Student: The target is a DUF72 domain-containing protein from a Gammaproteobacteria bacterium.

Target sequence: MAGLVTVAGRLVIGARGWDHPQWAGSFFPDDLPEDWRLTYYSNEFSGVLVPVSLWRVADAKSVRAWKEAVAEEFLFYLEFGTAEDYRHVERTRQSLHPHFGGLVPPGPNIMHANEPWDLRKLGQRLTQLAGETGGAAEFAPGFFLAGYPPDIARLREVRLLTDLLML

Starting minibinder sequence: DLEKQLRFIRVVIKKLEKENTPLAKELISDLESLYSDIEDFIEETGSSDDEEMYRYFVKKVIRLLKDYENKKR

Predicted complex (target, then binder):
Amino acid sequence: MAGLVTVAGRLVIGARGWDHPQWAGSFFPDDLPEDWRLTYYSNEFSGVLVPVSLWRVADAKSVRAWKEAVAEEFLFYLEFGTAEDYRHVERTRQSLHPHFGGLVPPGPNIMHANEPWDLRKLGQRLTQLAGETGGAAEFAPGFFLAGYPPDIARLREVRLLTDLLML
Amino acid sequence: DLEKQLRFIRVVIKKLEKENTPLAKELISDLESLYSDIEDFIEETGSSDDEEMYRYFVKKVIRLLKDYENKKR
């Protein structure tokens, strides 16, 4: 209990994926080399939801490169697809250590671009997610915005809202 | 703002320190110099909000990264 209190109870806000071409010239500065996109993303956000299509096929070299691109506290959350994904979960989870944030199933931790933008309901949702601690919660829960690309302005609003709610 | 640029440079340096190559060490040295230039600018002007200087320093960091990636090949 005591040793994990300083880590638990903090909501990680991030996007689904970090390598979005549509962010070029907007969130990513013009001409930012692709190999530095994750590093740049990690300077603003402390976690990311890794799409199933990406982590399922990633080899150890790729996962090592992800870990080397980010700061020590940064967390990768794995989008949970199907029961078949269990064959790869343990290997990928171990390869991500110590940057593994958790598995994220379909549900309230992921907000899709077509969902209504209602700040009161969003605040309630964020508060509920931040309160989920589970008995074995060794990692902070996450909230992730999806999209093509995820809306950075909305992500920044989510972070502001979590600050105002003291989450 | 320029403080965000300083943070980015620091994260880049930490990533490069893990590579432990002469080319990475050379880039780290260049980035540390640029870091100092930005700190000096902020101190001299009393401002971290100068958008024109932000774009100027972003371009310099990006150029260094592009040159590094080209030399790695």
């Amino acid at each position: 209990m005591a040793g994990l209190v300083t880590v638990a109870g903090r909501l990680v806000i991030g996007a689904r994926g970090w390598d979005h071409p549509q962010w070029a010239g907007s969130f990513f500065p013009d001409d930012l080399p692709e190999d530095w996109r994750l590093t740049y993303y990690s300077n603003e956000f402390s976690g990311v939801l890794v799409p199933v299509s990406l982590w399922r096929v990633a080899d150890a070299k790729s996962v090592r490169a992800w870990k080397e691109a980010v700061a020590e506290e940064f967390l990768f959350y794995l989008e949970f697809g199907t029961a078949e994904d269990y064959r790869h979960v343990e290997r990928t989870r171990q390869s991500l250590h110590p940057h593994f944030g958790g598995l994220v199933p379909p549900g309230p931790n992921i907000m899709h671009a077509n969902e209504p933008w209602d700040l009161r309901k969003l605040g309630q949702r964020l508060t509920q997610l931040a309160g989920e601690t589970g008995g074995a919660a060794e990692f902070a829960p996450g909230f992730f915005l999806a999209g093509y690309p995820p809306d950075i302005a909305r992500l920044r609003e989510v972070r502001l809202l979590t600050d105002l709610l003291m989450l | 703002d320029l403080e965000k640029q300083l943070r980015f440079i620091r994260v880049v340096i930490k990533k490069l320190e893990k590579e432990n190559t002469p080319l990475a060490k050379e880039l780290i040295s260049d980035l540390e110099s640029l870091y100092s230039d930005i700190e000096d600018f902020i101190e001299e002007t009393g401002s971290s909000d100068d958008e024109e200087m932000y774009r100027y320093f972003v371009k310099k960091v990006i150029r260094l990264l592009k040159d590094y990636e080209n030399k790695k090949r």

Tutor: Every structure here, and every gain, loss or tie, is computed rather than measured.

Student: Explain what the binder swap K15A does to binding.

Tutor: It leaves predicted binding about unchanged, so the starting design remains our baseline. K15, in the binder's first helix, hydrogen-bonds to the backbone of target D35 and lies against target W36 and A69. Alanine retains only the W36 contact, suggesting that lysine's other contacts add little.

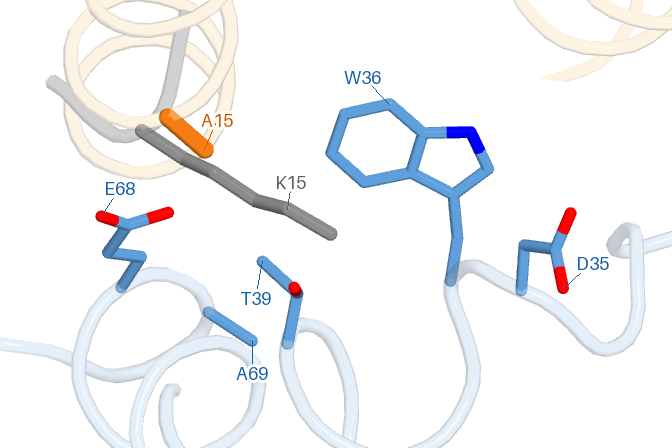
K15A near target D35, W36, T39 and A69, with the old side chain gray, the new one orange and target residues blue. Dashes in these pictures mark polar contacts in a single prediction; the discussion ignores those that don't recur across predictions.

Student: Is L65E a gain-of-affinity swap?

Tutor: No, it sharply reduces predicted affinity. L65, in the binder's third helix, rests against target P33 and W36, and with glutamate no reliable complex emerges. Burying a charge against those rings is probably costly.

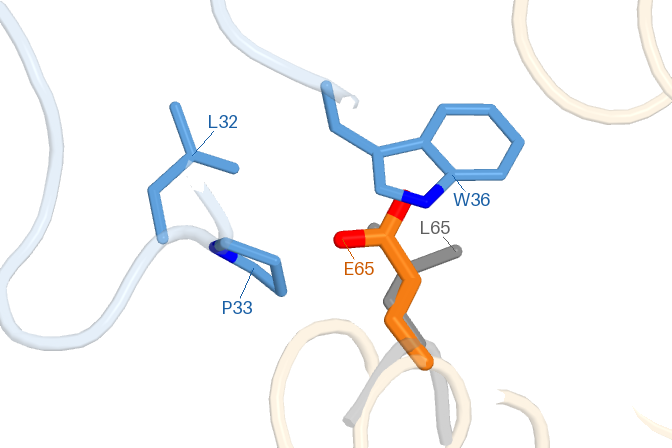
L65E laid onto the earlier design's pose, beside target L32, P33 and W36.

Student: Predict the consequence of V58Y with K66Y for target engagement.

Tutor: Probably weaker engagement. In the third helix, Y58 keeps valine's contact with target P29 and adds target Y40, while Y66 keeps lysine's contact with target D31 but loses target P33. Removing a positive charge beside D31 may hurt, but this step doesn't separate the swaps.

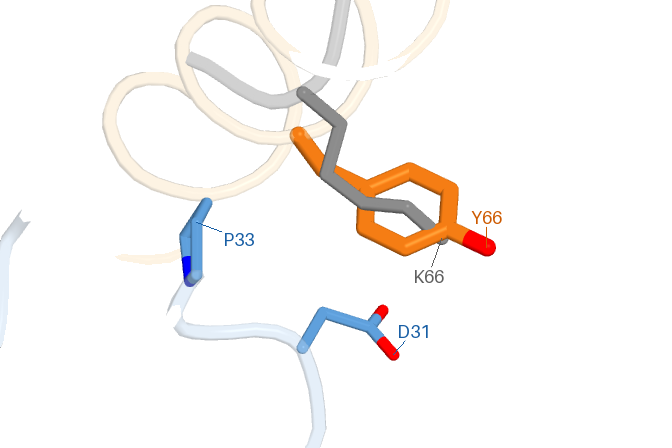
K66Y beside target D31 and P33.

Student: K15R: keep or toss, binding-wise?

Tutor: Keep; predicted binding improves greatly, and this becomes the baseline. Arginine preserves lysine's contacts with target D35, W36 and A69 and adds a hydrogen bond to target T39. Binder K18 also gains one to the backbone of target E68. Arginine's longer reach and branched tip plausibly let it bridge D35 and T39.

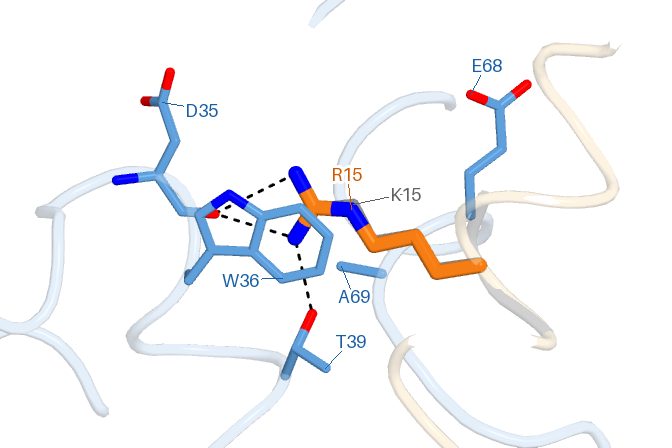
K15R among target D35, W36, T39, E68 and A69.

Student: Is F8Y with R15E an upgrade over the baseline for binding?

Tutor: No, it's a large predicted downgrade, with no dependable bound arrangement. In the baseline's first helix, F8 nestles against target T39, Y40 and N43. Tyrosine adds a polar hydroxyl there, while glutamate replaces the bridging arginine with a negative charge near target D35. Either could be responsible.

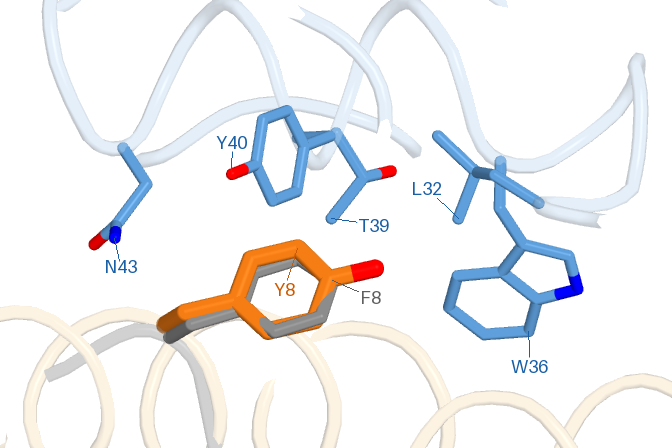
F8Y laid onto the earlier design's pose, near target T39, Y40 and N43.

Student: Explain what V11S with L16F does to binding.

Tutor: The pair severely impairs modelled binding. In the first helix, V11 only grazes target T39, S42 and N43; serine hydrogen-bonds to N43. F16 meets target W36 as leucine does. Binder R7 and Y54 gain hydrogen bonds too, but F8 stops resting against N43, and R15 loses target D35 and A69. The new polar contacts apparently cannot compensate.

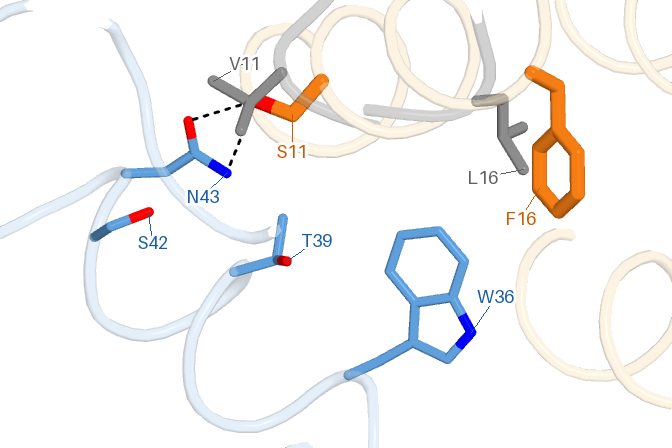
V11S and L16F with target W36, T39, S42 and N43.

Student: Is F8M a gain-of-affinity swap?

Tutor: No, computed affinity falls steeply. Methionine still touches target Y40 and N43, but loses target T39 and the backbone hydrogen bond to N43. Elsewhere, binder K4 loses its salt bridge to target E44, while K18 trades its hydrogen bond to target E68 for a salt bridge. A flexible chain seems a poor substitute for the flat phenyl ring.

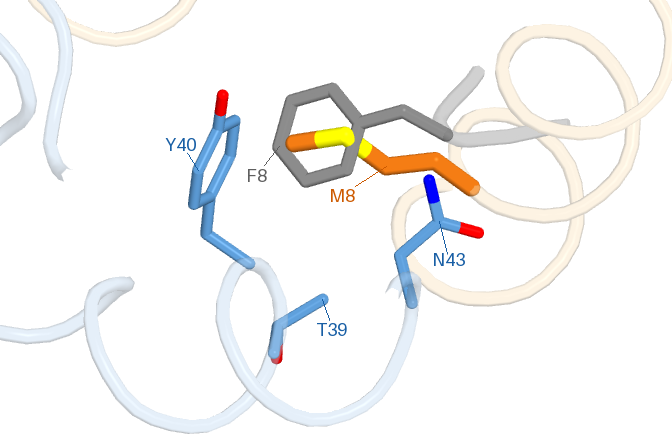
F8M beside target T39, Y40 and N43.

Student: Predict the consequence of E3L for target engagement.

Tutor: Probably no change, so the baseline stands. Neither glutamate nor leucine makes lasting contact with the target from this spot early in the first helix.

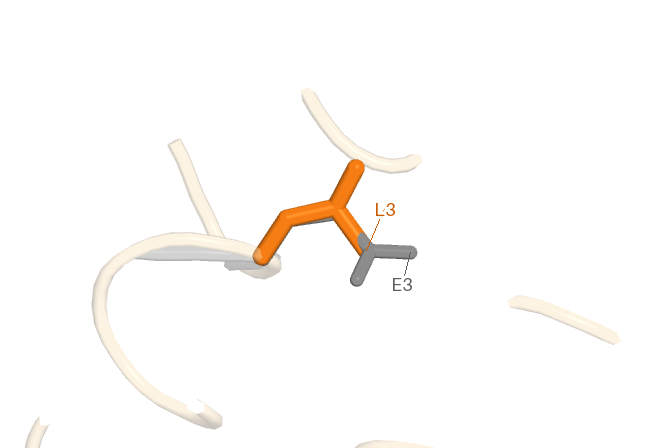
E3L, with no target residue close enough to draw.

Student: F8V with E69Q: keep or toss?

Tutor: Toss; predicted binding worsens greatly, and the binder finds no convincing placement. Valine removes the ring at position 8. Glutamine alters third-helix E69, which lies against target P33 and W36 and hydrogen-bonds to W36, despite the like charge of target D35 nearby. F8M makes the missing ring a suspect, but both swaps may matter.

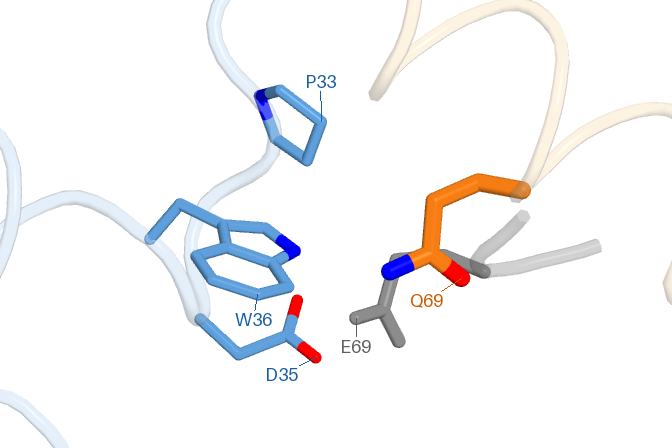
E69Q near target P33, D35 and W36.

Student: Is I62V an upgrade over the baseline?

Tutor: No, it's a predicted sideways move, and isoleucine stays. Both side chains reach target P29, D31 and L32 from the third helix, so isoleucine's extra carbon appears dispensable.

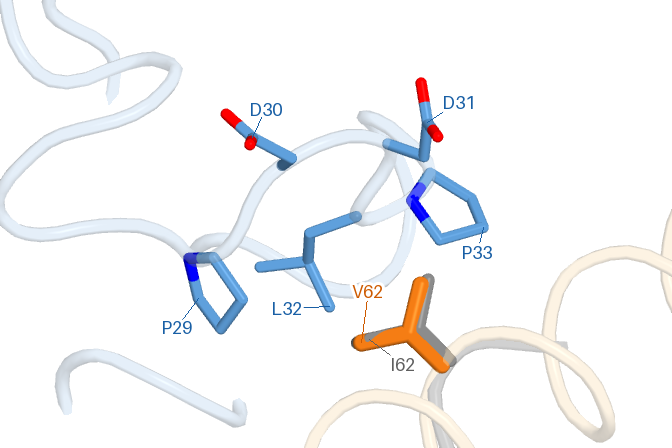
I62V beside target residues P29 through P33.

Student: Explain what V11L with K18R does to binding.

Tutor: The pair enhances predicted binding and joins the baseline. Where valine only skims the surface, leucine settles against target T39, N43 and A71. R18, also in the first helix, keeps lysine's contact with target E68 and the bond to its backbone, while binder Y68 loses target W36. Leucine's fuller fit is a plausible cause, though neither swap is tested alone.

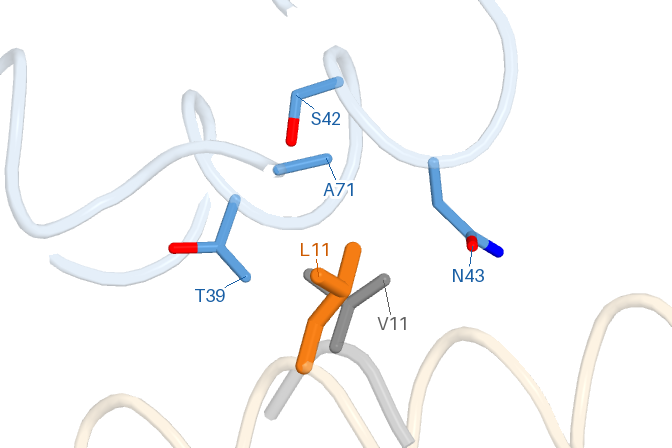
V11L among target T39, S42, N43 and A71.

Student: Is I62V a gain-of-affinity swap on this baseline?

Tutor: No, expected affinity is again about unchanged. Valine still covers the same target loop residues as isoleucine: P29, D31 and L32.

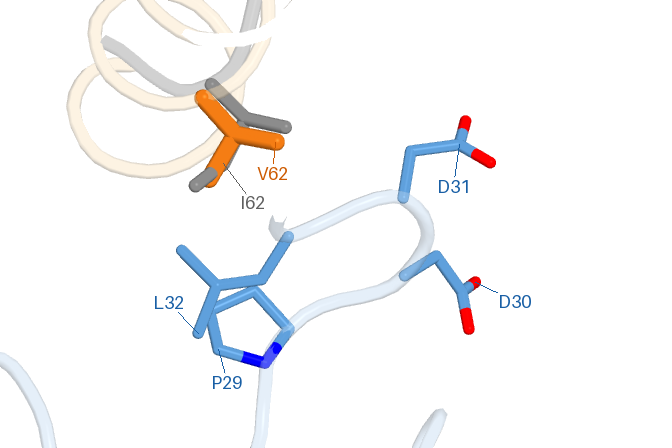
I62V with target P29, D30, D31 and L32.

Student: Predict the consequence of F8W with E69Q for target engagement.

Tutor: Probably weaker engagement. Tryptophan keeps target T39 and Y40 and reaches target L32 and W36, but no longer leans on target N43, although the backbone hydrogen bond survives. Q69 keeps target P33 and loses W36, hydrogen bond included. The larger ring may fit less well, or the loss at 69 may outweigh any benefit.

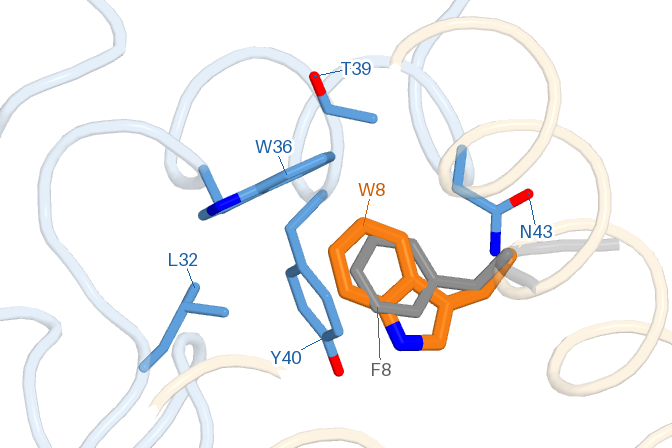
F8W among target L32, W36, T39, Y40 and N43.

Student: R15W with L65I: keep or toss?

Tutor: Toss; modelled binding is far worse. W15 touches target W36 and E68 but lacks arginine's hydrogen bonds to target D35 and T39. I65 retains leucine's contacts with target P33 and W36. Binder L16 loses W36, and R18 exchanges its bond to the E68 backbone for a salt bridge. Losing arginine's bonds is a likely cause, though isoleucine's different shape could contribute.

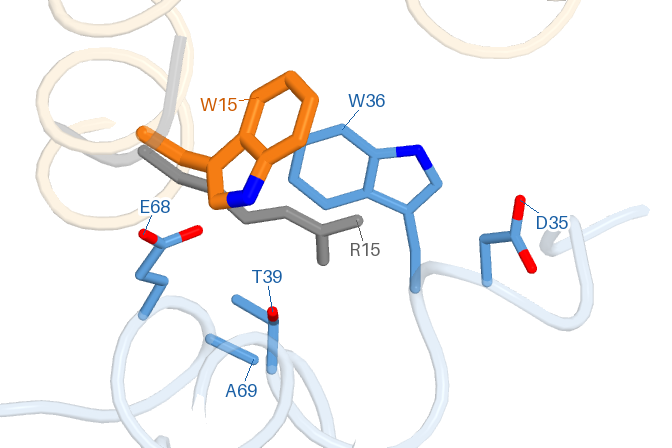
R15W near target D35, W36, T39 and E68.

Student: Is R18F with Y54K an upgrade over the baseline?

Tutor: No, predicted binding moves sideways, and neither is adopted. F18 still touches target E68, without the hydrogen bond. In the third helix, Y54 only brushes target Y40, and lysine has no stable partner. Neither lost interaction looks essential.

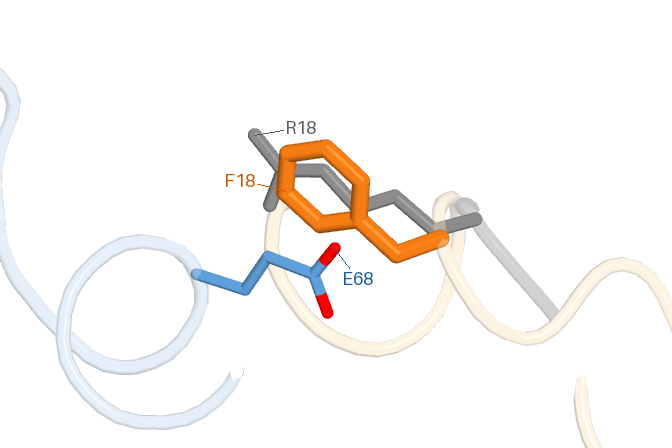
R18F beside target E68.

Student: Explain what F8W with E69K does to binding.

Tutor: This step impairs predicted binding. W8 gains target L32 but again stops leaning on target N43, keeping the backbone bond. K69 loses target W36 and scarcely reaches target P33 and D35. A positive charge near D35 might look attractive, yet both pairings with F8W lose the bond to W36 and fall short. Tryptophan's own share remains unclear.

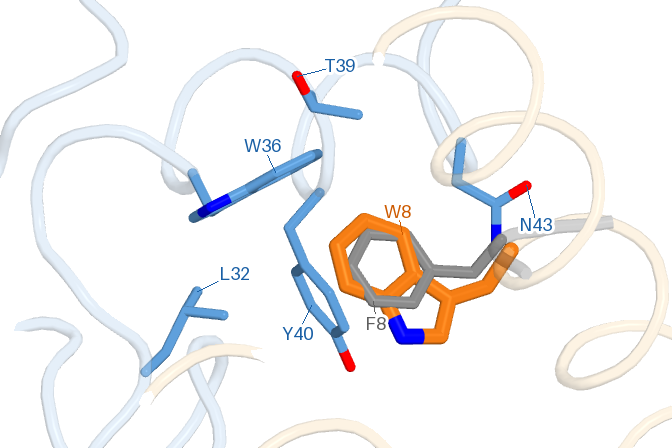
F8W with target L32, W36, T39, Y40 and N43.

Student: Does V12A with I62V give a gain in affinity?

Tutor: No, computed affinity is about the same. First-helix A12 touches target W36 as valine does, and V62 keeps isoleucine's loop contacts. Binder R18 loses its hydrogen bond to target E68 at little apparent cost.

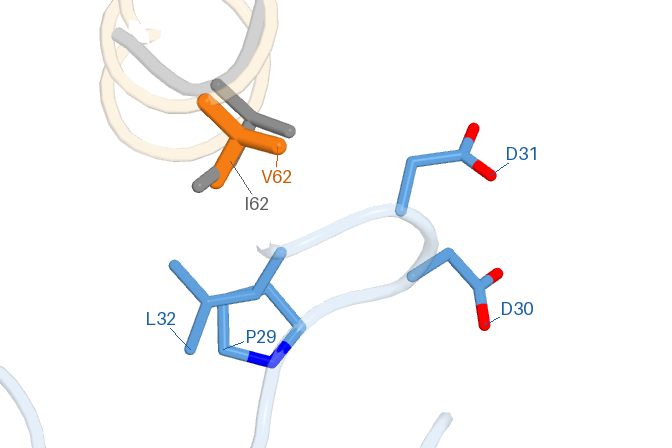
I62V near target P29, D30, D31 and L32.

Student: Predict the consequence of I62T for target engagement.

Tutor: Probably no real change. Threonine keeps target D31 and L32 but loses target P29, and binder R18 again loses its bond to target E68. This position seems to tolerate a smaller, more polar side chain.

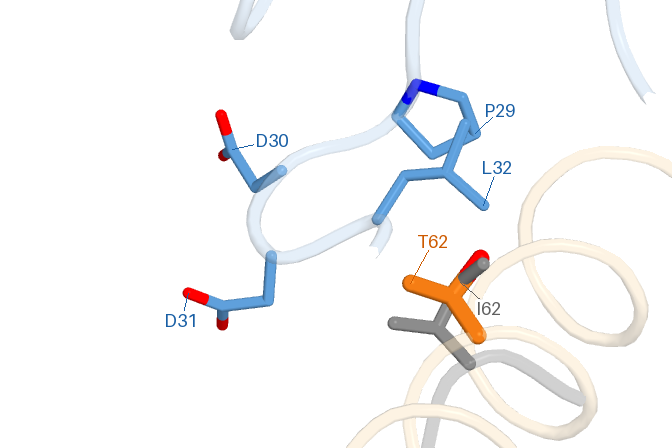
I62T beside target P29, D30, D31 and L32.

Student: Which design comes out best overall?

Tutor: The one carrying V11L, K15R and K18R. Its predicted binding is far better than the starting design's, and its interface is modelled with confidence.

Final sequence: DLEKQLRFIRLVIKRLERENTPLAKELISDLESLYSDIEDFIEETGSSDDEEMYRYFVKKVIRLLKDYENKKR

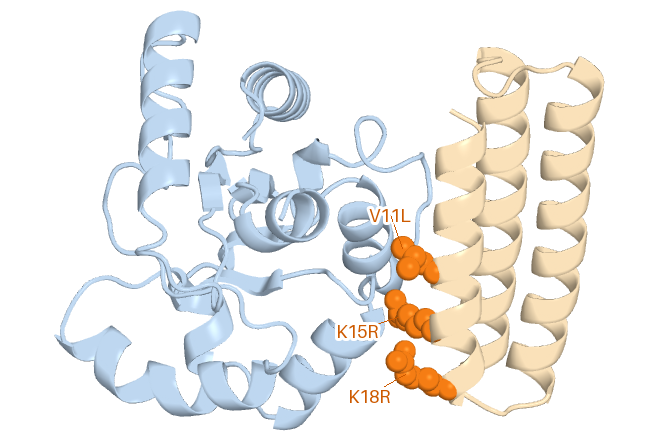
The final complex, with the target pale blue, the binder pale orange and side chains that differ from the start as orange spheres.

Student: What does this target want from a binder?

Tutor: The predictions favor two helices gathered around target W36. On the binder's first helix, they favor phenylalanine at 8 against target T39, Y40 and N43, and arginine at 15 bridging target D35 and T39. Leucine at 11, reaching target A71, also looks useful, although its gain comes paired with K18R. Nonpolar side chains at 12 and 16 flank W36.

On the third helix, they favor leucine at 65 against target P33 and W36, and probably glutamate at 69 to hydrogen-bond with W36, though 69 only changes alongside 8. Binder positions 3, 12, 18, 54 and 62 appear tolerant of the swaps tried.

They argue against methionine at 8 and a negative charge at 65. On evidence from paired swaps alone, they also discourage other replacements for F8, giving up R15, serine at 11 with phenylalanine at 16, and tyrosines at both 58 and 66.